Designing an antibody Fv against RNA polymerase subunit omega

How should an antibody cover a surface where oily and charged side chains lie side by side? Nonpolar groups are readily buried, but a charge stripped of its water needs a partner. That problem is posed by a mostly helical site on our target, DNA-directed RNA polymerase subunit omega from Campylobacterales.

Target sequence: MDTLRTEEIAAKALKRVHNDRYLLASLIFERVKELGEGAKPLVDMDVKTYKLPDIAMREIAEGKVELTSIEDRE

Starting Fv: VH: QVQLVQSGAEVVKPGASVKVSCKASGYTFNFHILHWVRQAPGQGLEWIGSIIVDFGIPNYAQKFQGRATLTVDTSISTAYMELSRLRSDDTAVYYCTRFSNEYSFYFDVWGKGTTVTVSS VL: DIVMTQTPLSLSVTPGQPASISCKSSQSLQNSYGINYLSWYLQKPGQSPQSLIYKVSDRASGVPDRFSGSGSGTDFTLKISRVEAEDVGVYYCGQSYRLPLTFGSGTKVEIK

Here is the predicted structure of the unmutated complex.
């Protein structure tokens, strides 16, 4: 069972955004809004069990959110 | 009885730093994004930054980059805002406030504010 | 940054009469699902701000139905159908669509 710790997930997400904390915070902010409005998690995490920022952070760490959010704004 | 209880008023000199605390009670601290907003005398509301409590990840308005530091201690449900290199125009009431639960994104609970006076 | 422009800067209202406050954003606050992240807050004299309206038109808990919000995109309005003495204070719009979070400059409402 390979459950990453909170710090490890955050570090991986930061690496995905090239250590741009502003971009990371913006991506989490946008994704948490979508999840709260009923969007399906892009990772194997249930909204009933996990906090939305945790789901969003994991999605970013796994590279699943960055392209969708950026492309939608363009 | 959801509450955000802030530390007391501060009088500080220019060039110093101040650290304001915000203790949360009555809700699950990690479930909400916490924010800091200030209000100079007679002025409007100005967002300083936010912190994703569970990860300790802060974000700041550009104006406060390099001067503000937001941290949390989840073991005591407390957030902190430190502002360094204070100037007279940093005199303000500093509020901690939280976003409502995950999908409403408005400030539903506010602290009472901490008055910081920068005086020589 | 999204600039929030409120008008008027102040209102003096006869008790029982309606009041209307405009808030315009420099960019659309609407997401791809049609949700607008615009909120209204009231700061009564000597108090912290309190929430009135979120998502344009949803009333926060305990807020009377004389407060209503409308608008979309970049143009939003708060209406008070009958102003009461307890409604005195400064009203702020705020956007939570994008970081940094920003507020309007405020509208002071007084009873005359």
């Amino acid at each position: 069972m390979d459950t990453l710790r909170t710090e490890e997930i955050a570090a991986k997400a930061l690496k995905r955004v090239h250590n741009d904390r502003y971009l990371l915070a913006s991506l989490i902010f946008e994704r948490v809004k979508e999840l709260g409005e009923g969007a399906k998690p892009l990772v194997d995490m249930d909204v009933k069990t996990y906090k939305l920022p945790d789901i969003a952070m994991r999605e970013i760490a796994e590279g699943k959110v960055e392209l969708t959010s950026i492309e939608d704004r363009e | 009885q959801v509450q955000l209880v802030q530390s007391g008023a501060e009088v500080v000199k220019p060039g110093a730093s101040v650290k304001v605390s915000c203790k949360a009670s009555g809700y699950t601290f990690n479930f909400h994004i916490l924010h800091w907003v200030r209000q100079a005398p007679g002025q409007g509301l100005e967002w300083i930054g936010s912190i994703i409590v569970d990860f300790g990840i802060p974000n700041y308005a550009q104006k406060f980059q390099g001067r503000a530091t937001l941290t949390v201690d989840t073991s005591i449900s407390t957030a902190y805002m430190e502002l360094s290199r204070l100037r007279s125009d940093d005199t303000a009431v500093y509020y901690c406030t939280r976003f409502s639960n995950e999908y409403s994104f408005y400030f539903d609970v506010w602290g009472k504010g901490t008055t910081v006076t920068v005086s020589s | 940054d999204i600039v929030m422009t409120q008008t008027p800067l102040s209102l003096s209202v006869t008790p029982g009469q309606p009041a209307s406050i405009s808030c315009k954003s420099s960019q659309s606050l609407q997401n791809s699902y049609g949700i607008n992240y615009l909120s209204w807050y009231l700061q009564k004299p000597g108090q912290s701000p309190q929430s009135l309206i979120y998502k344009v038109s949803d009333r926060a808990s305990g807020v009377p139905d004389r407060f209503s919000g409308s608008g979309s995109g970049t143009d939003f309005t708060l209406k008070i159908s009958r102003v009461e003495a307890e409604d005195v204070g400064v009203y702020y719009c705020g956007q939570s669509y994008r970081l940094p979070l920003t507020f309007g400059s405020g509208t002071k409402v007084e009873i005359k």

All structures and binding effects here are computed, and none has been tested by experiment. Numbering is sequential along each chain. Every trial starts from the best design so far, and its edits are kept only if predicted binding improves.

Trial 1 makes heavy-chain I52V/D54S in CDR-H2. The isoleucine rests on target I28, while the aspartate pairs with target K51 but sits near the like charge of target D54. Which direction does predicted binding move?

Result: Nowhere; it stays about flat. Valine only grazes target P53, and serine hydrogen-bonds to target D54. Relief from repulsion may offset the lost packing and salt bridge.

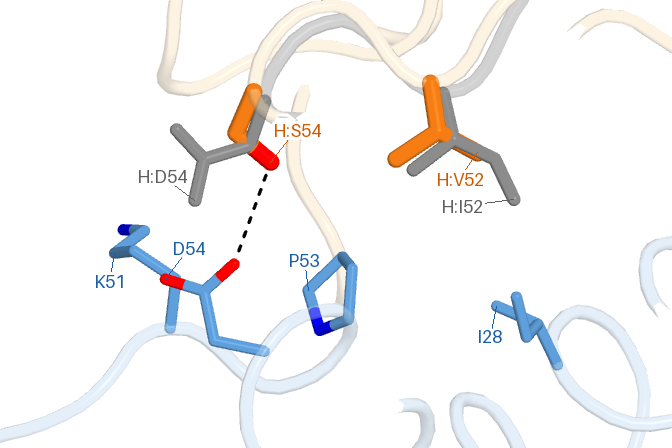
Heavy-chain I52V/D54S, with old side chains in gray, new ones in orange, and target I28, K51, P53 and D54 in blue. Throughout, dashed lines are the polar contacts of just the one model drawn; the text follows the consensus of the predictions, so the two can differ.

Trial 2 makes heavy-chain I57L in CDR-H2, where isoleucine leans on target L24. Is predicted binding gained or reduced?

Result: Gained, and the edit is kept. Leucine holds target L24 and also reaches R21. Moving the branch one carbon outward probably fits this surface better.

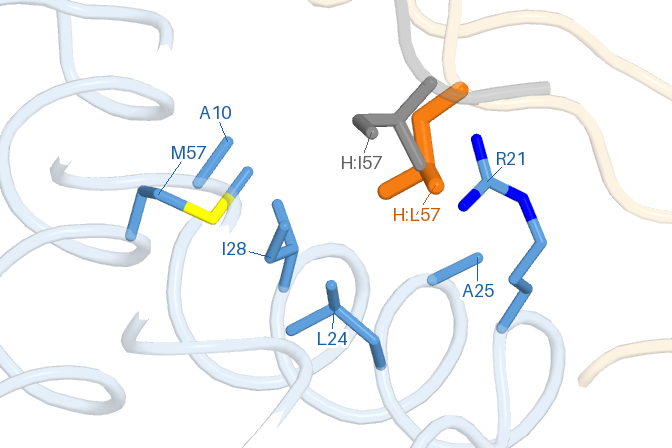
Heavy-chain I57L with target A10, R21, L24, A25, I28 and M57.

Trial 3, heavy-chain L57M, replaces that leucine lying against target R21 and L24. Would you classify the modeled variant as affinity-enhancing, affinity-reducing or neutral?

Result: Affinity-reducing, by prediction. Methionine retains target L24 but trades target R21 for target M57. A flexible, unbranched chain may sit less snugly here.

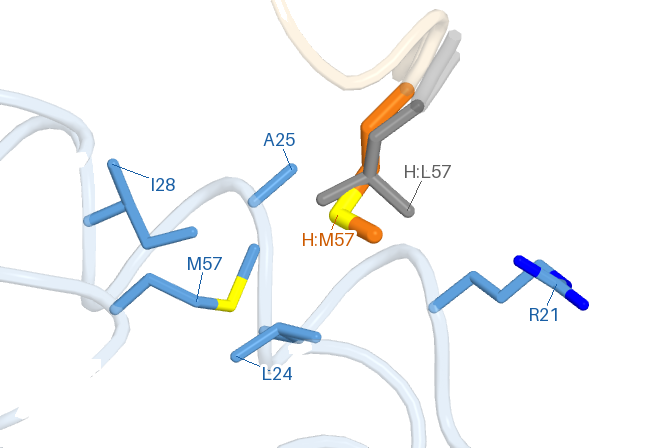
Heavy-chain L57M with target R21, L24, A25, I28 and M57.

Trial 4 makes light-chain Y37H in CDR-L1, where tyrosine lies against target K33. How well is the Fv now expected to bind?

Result: Probably less well than before. Histidine only brushes target K33 and E37, and despite new contacts elsewhere, heavy-chain F105 loses target F29. The smaller ring likely covers the lysine's hydrocarbon stem poorly.

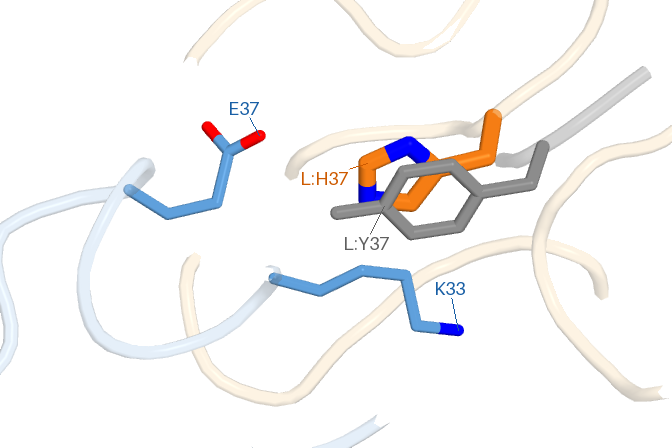
Light-chain Y37H with target K33 and E37.

Trial 5 makes light-chain Y33K/R98Q. The CDR-L1 tyrosine covers target E34 and E37, and the CDR-L3 arginine skims target F29, E30 and K33. Which way does predicted binding move?

Result: Nowhere to speak of. Both new side chains make only glancing contacts. Light-chain K55 loses its salt bridge to target E37 while heavy-chain I52 gains target P53, so the changes may cancel.

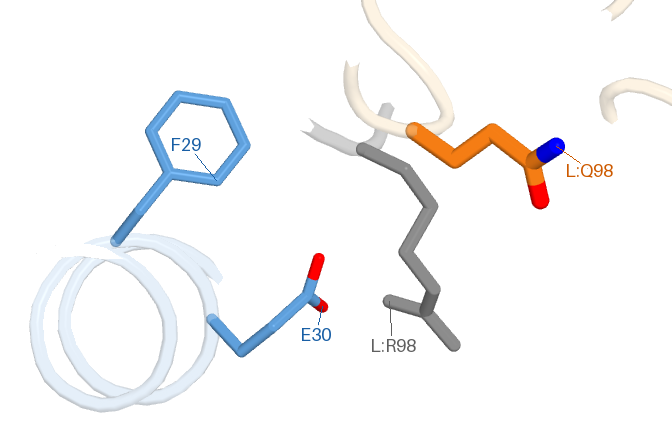
Light-chain R98Q with target F29 and E30.

Trial 6 makes heavy-chain I33F in CDR-H1, where isoleucine has no lasting contact with the target. Is modeled binding gained or reduced?

Result: Gained, and the edit carries forward. Phenylalanine meets target F29 and P53. The larger side chain apparently spans a gap to nonpolar surface that isoleucine cannot reach.

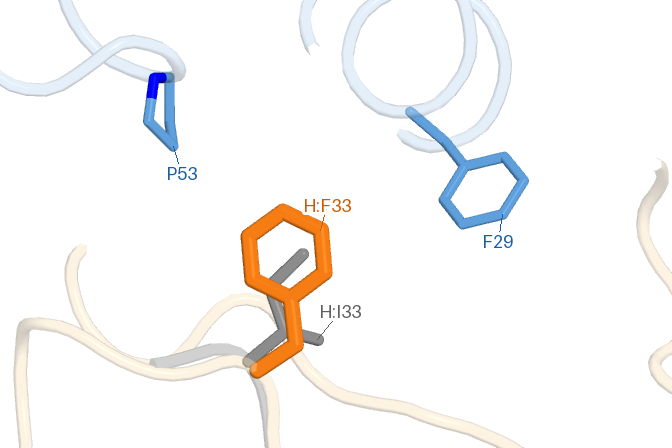
Heavy-chain I33F with target F29 and P53.

Trial 7 combines heavy-chain E102R in CDR-H3 with light-chain K55R in CDR-L2. The glutamate pairs with target K51, rests on target L52 and hydrogen-bonds to its backbone; the light-chain lysine pairs with target E37. Is the prediction affinity-enhancing, affinity-reducing or neutral?

Result: Affinity-reducing in the model. Heavy-chain R102 finds no stable partner, and light-chain R55 scarcely reaches target E37. Losing both salt bridges may contribute, although heavy-chain D54 takes up target K51. Neither edit can be blamed alone.

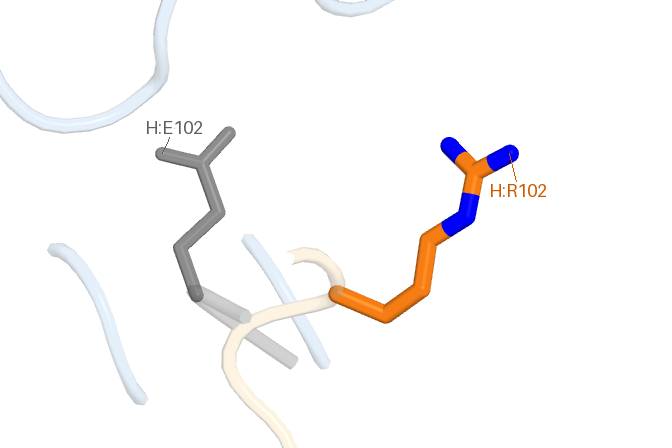
Heavy-chain E102R, with the old binder overlaid on the new pose and no target residue near enough to draw.

Trial 8 makes heavy-chain L57N, where leucine now contacts target R21, L24 and A25. How well is this variant expected to bind?

Result: Probably less well than before. Asparagine hydrogen-bonds to target R21 and keeps L24 but loses A25. The bond may not repay the cost of placing a polar amide against a nonpolar patch.

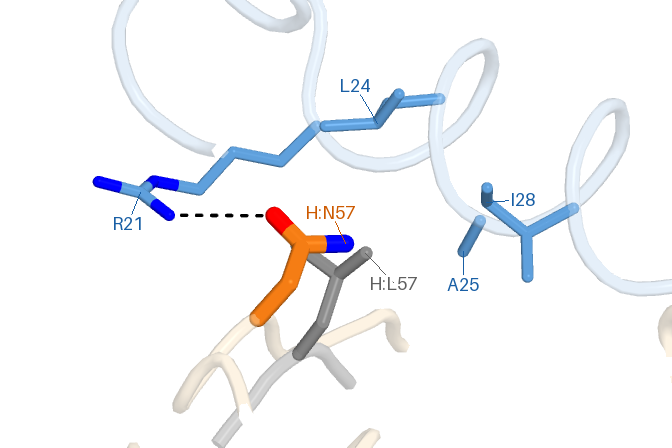
Heavy-chain L57N with target R21, L24, A25 and I28.

Trial 9, heavy-chain E102D, shortens the acid that engages target K51 and L52. Which direction does computed binding move?

Result: Nowhere; it stays roughly level. Aspartate loses those contacts, but heavy-chain D54 pairs with target K51, and heavy-chain Y103 shifts from target G36 to V32 and P53. Other residues seem able to compensate.

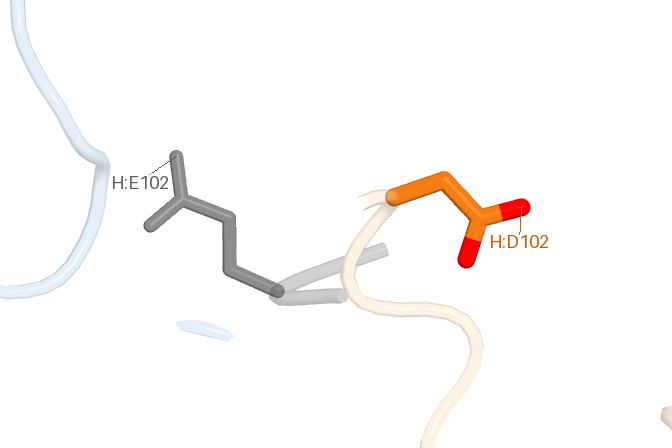
Heavy-chain E102D, with the old binder overlaid on the new pose and no target residue near enough to draw.

Trial 10 makes light-chain I35L in CDR-L1, where isoleucine touches target E37. Is predicted binding gained or reduced?

Result: Neither; it is essentially unchanged. Leucine makes the same contact. Target E37 loses its salt bridge with light-chain K55 but gains a hydrogen bond from light-chain N31, plausibly an even exchange.

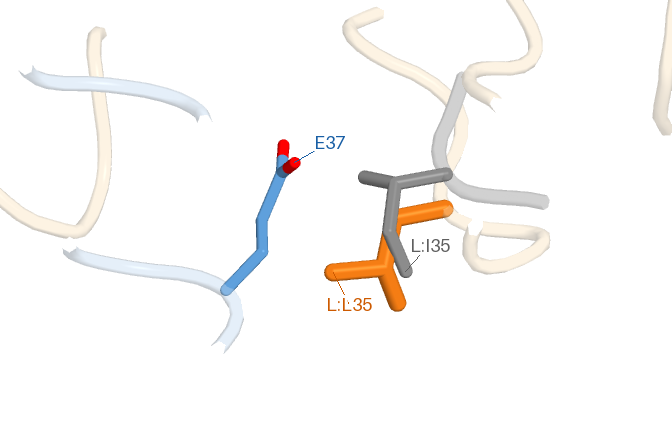
Light-chain I35L with target E37.

Trial 11 makes light-chain Y97F in CDR-L3, at a residue whose backbone hydrogen-bonds to target K33. Would you call the modeled variant affinity-enhancing, affinity-reducing or neutral?

Result: Neutral, by prediction. The backbone bond survives, and the tyrosine hydroxyl appears dispensable.

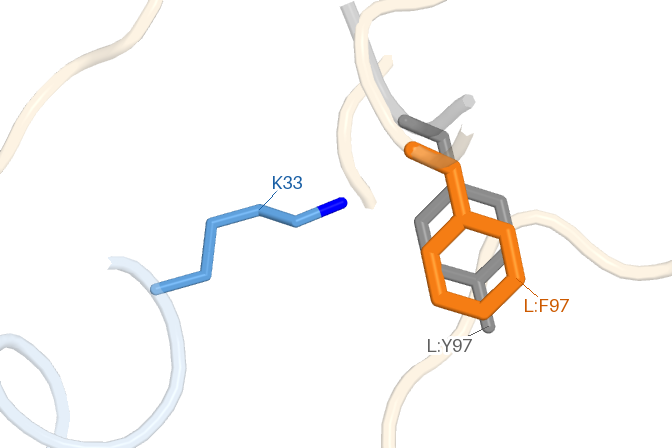
Light-chain Y97F with target K33.

Trial 12 joins heavy-chain E102Y to light-chain L99F in CDR-L3. The glutamate engages target K51 and L52, and the leucine sits on target S26 and F29. After both edits, how well is the Fv expected to bind?

Result: Probably better than before, and both are kept. Tyrosine covers target V32, L52 and P53, while phenylalanine adds target A25 to leucine's contacts. Heavy-chain D54 takes over target K51 and light-chain L101 reaches target F29, though heavy-chain F33 loses target P53. Broader nonpolar burial is the likely reason, with the credit belonging to the pair.

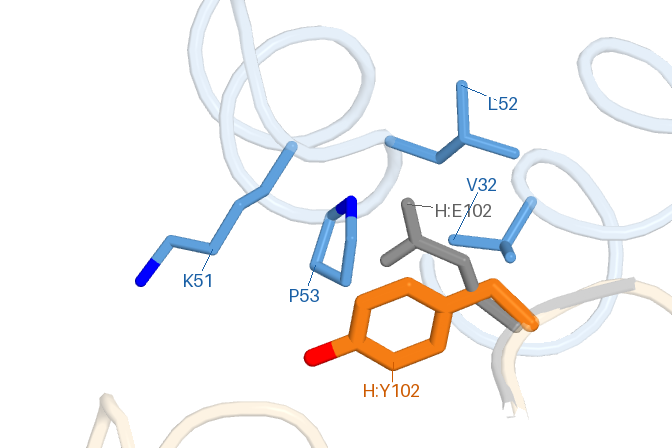
Heavy-chain E102Y with target V32, K51, L52 and P53.

Trial 13 combines heavy-chain Y103R with light-chain Y97G. The first tyrosine, in CDR-H3, lies over target G36 and L52; the second bonds through its backbone to target K33. Which way does predicted binding move?

Result: Downward. Arginine keeps only target G36. Glycine preserves its backbone bond, but neighboring light-chain S96, F99 and L101 lose target K33, A25 and F29, respectively. Lost ring packing, a looser CDR-L3, or both could be responsible.

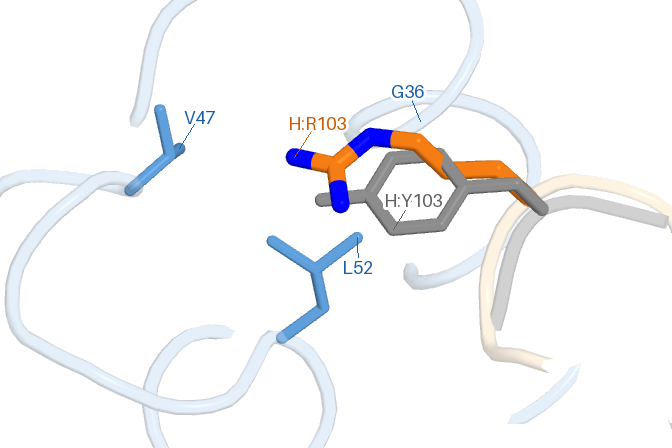
Heavy-chain Y103R with target G36, V47 and L52.

Trial 14 makes heavy-chain N101I/F105Y in CDR-H3. The asparagine has no persistent target contact, while the phenylalanine nestles against target F29, V32 and K33. Is computed binding gained or reduced?

Result: Reduced. Isoleucine takes target V32 and P53, which heavy-chain Y102 gives up. The new tyrosine lies along target K33, G36 and E37, hydrogen-bonding to the G36 backbone but leaving F29 and V32. Either rearrangement could cost useful packing.

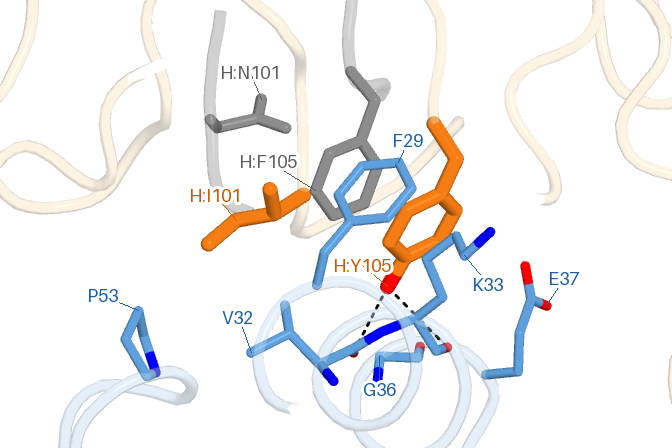
Heavy-chain N101I/F105Y with target F29, V32, K33, G36, E37 and P53.

Trial 15 makes light-chain Y33K alone, replacing a ring that now spans target E34, E37 and A39. Is the prediction affinity-enhancing, affinity-reducing or neutral?

Result: Neutral in the model. Lysine merely grazes target E37, which swaps its salt bridge with light-chain K55 for a hydrogen bond with light-chain N31. The contacts do not explain why losing the ring costs so little.

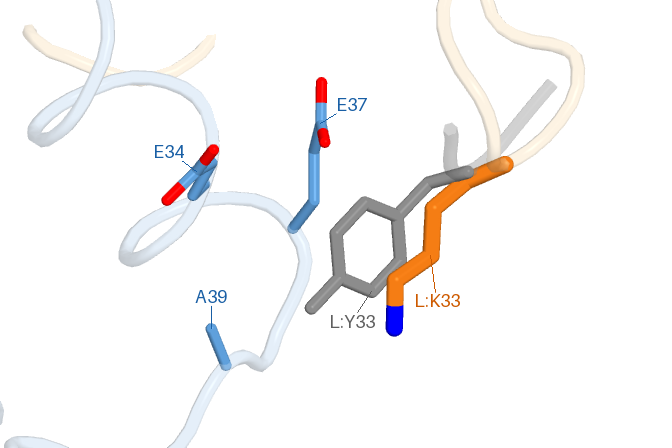
Light-chain Y33K with target E34, E37 and A39.

Trial 16 makes heavy-chain N101I alone, at the asparagine with no regular target partner. How well is this variant expected to bind?

Result: Probably less well than before. Isoleucine again takes target V32 and P53 from heavy-chain Y102, and heavy-chain Y103 loses target G36. The edit is unfavorable by itself, apparently because it displaces better-placed neighbors.

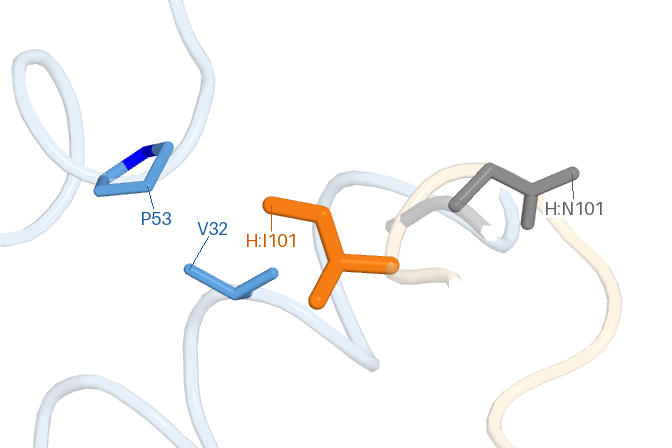
Heavy-chain N101I with target V32 and P53, the old binder overlaid on the new pose.

Trial 17 makes heavy-chain F99L/F105Y in CDR-H3. Both phenylalanines touch target F29, and the second also meets target V32 and K33. Which direction does modeled binding move?

Result: Downward. Leucine makes no lasting contact, and tyrosine keeps target F29 and K33 but loses V32. Light-chain L101 also leaves target F29. Thinner packing around that target ring is a plausible cause, though the edits are not separated.

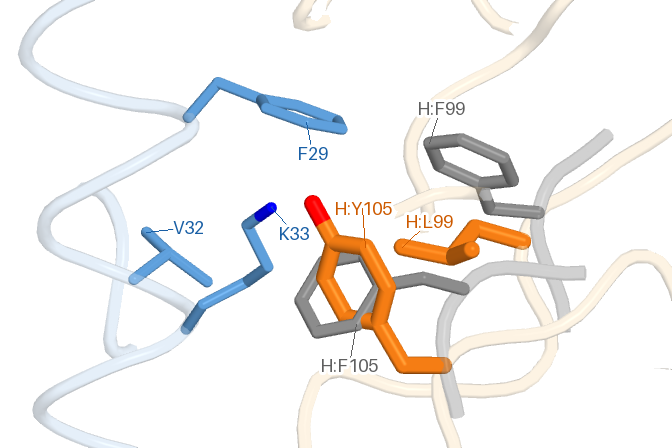
Heavy-chain F99L/F105Y with target F29, V32 and K33.

Trial 18 pairs heavy-chain N30S in CDR-H1 with light-chain I35R. The asparagine just brushes target K51, and the isoleucine rests on target E37. Is predicted binding gained or reduced?

Result: Neither; it is about the same. Serine still skims target K51. Arginine lies against target E37 and forms a salt bridge, but light-chain K55 loses its own, so one charge pair seems simply to replace another.

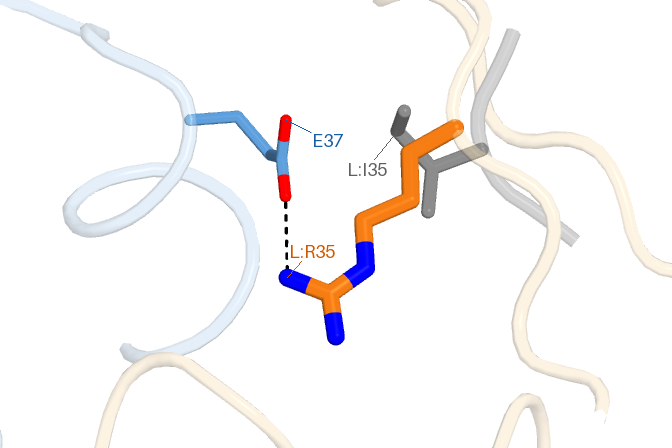
Light-chain I35R with target E37.

The best design overall comes from trial 12 and carries heavy-chain I33F/I57L/E102Y and light-chain L99F. Its predicted binding is far better than that of the starting Fv.

Final Fv: VH: QVQLVQSGAEVVKPGASVKVSCKASGYTFNFHFLHWVRQAPGQGLEWIGSIIVDFGLPNYAQKFQGRATLTVDTSISTAYMELSRLRSDDTAVYYCTRFSNYYSFYFDVWGKGTTVTVSS VL: DIVMTQTPLSLSVTPGQPASISCKSSQSLQNSYGINYLSWYLQKPGQSPQSLIYKVSDRASGVPDRFSGSGSGTDFTLKISRVEAEDVGVYYCGQSYRFPLTFGSGTKVEIK

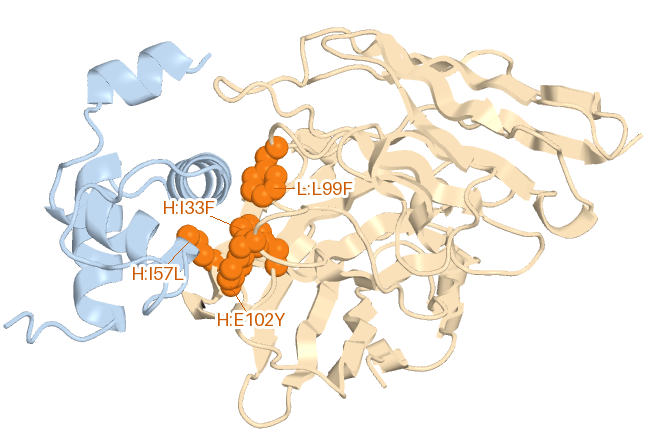
The final complex, with the target pale blue, the binder pale orange, and side chains that differ from the start as orange spheres.

So what does this target want? The predictions favor aromatic rings over its nonpolar surface: phenylalanines at heavy-chain 33, 99 and 105 and light-chain 99 around target F29, and tyrosine at heavy-chain 102 across target V32, L52 and P53. Of these, only heavy-chain F33 is supported by an edit made alone. At heavy-chain 57, beside target R21, L24 and A25, they prefer leucine to isoleucine, methionine or asparagine. At light-chain 37, against target K33, they prefer tyrosine to histidine.

The charged margin around target E37 and K51 is more forgiving: salt-bridge partners often change with little predicted effect, although the double substitution of arginine at heavy-chain 102 and light-chain 55 fares worse. The predictions also discourage isoleucine at heavy-chain 101, either tested combination containing heavy-chain F105Y, and removing the rings at heavy-chain 103 and light-chain 97 together. They favor filling open nonpolar surface with a well-fitted side chain over competing for surface that a neighbor already covers.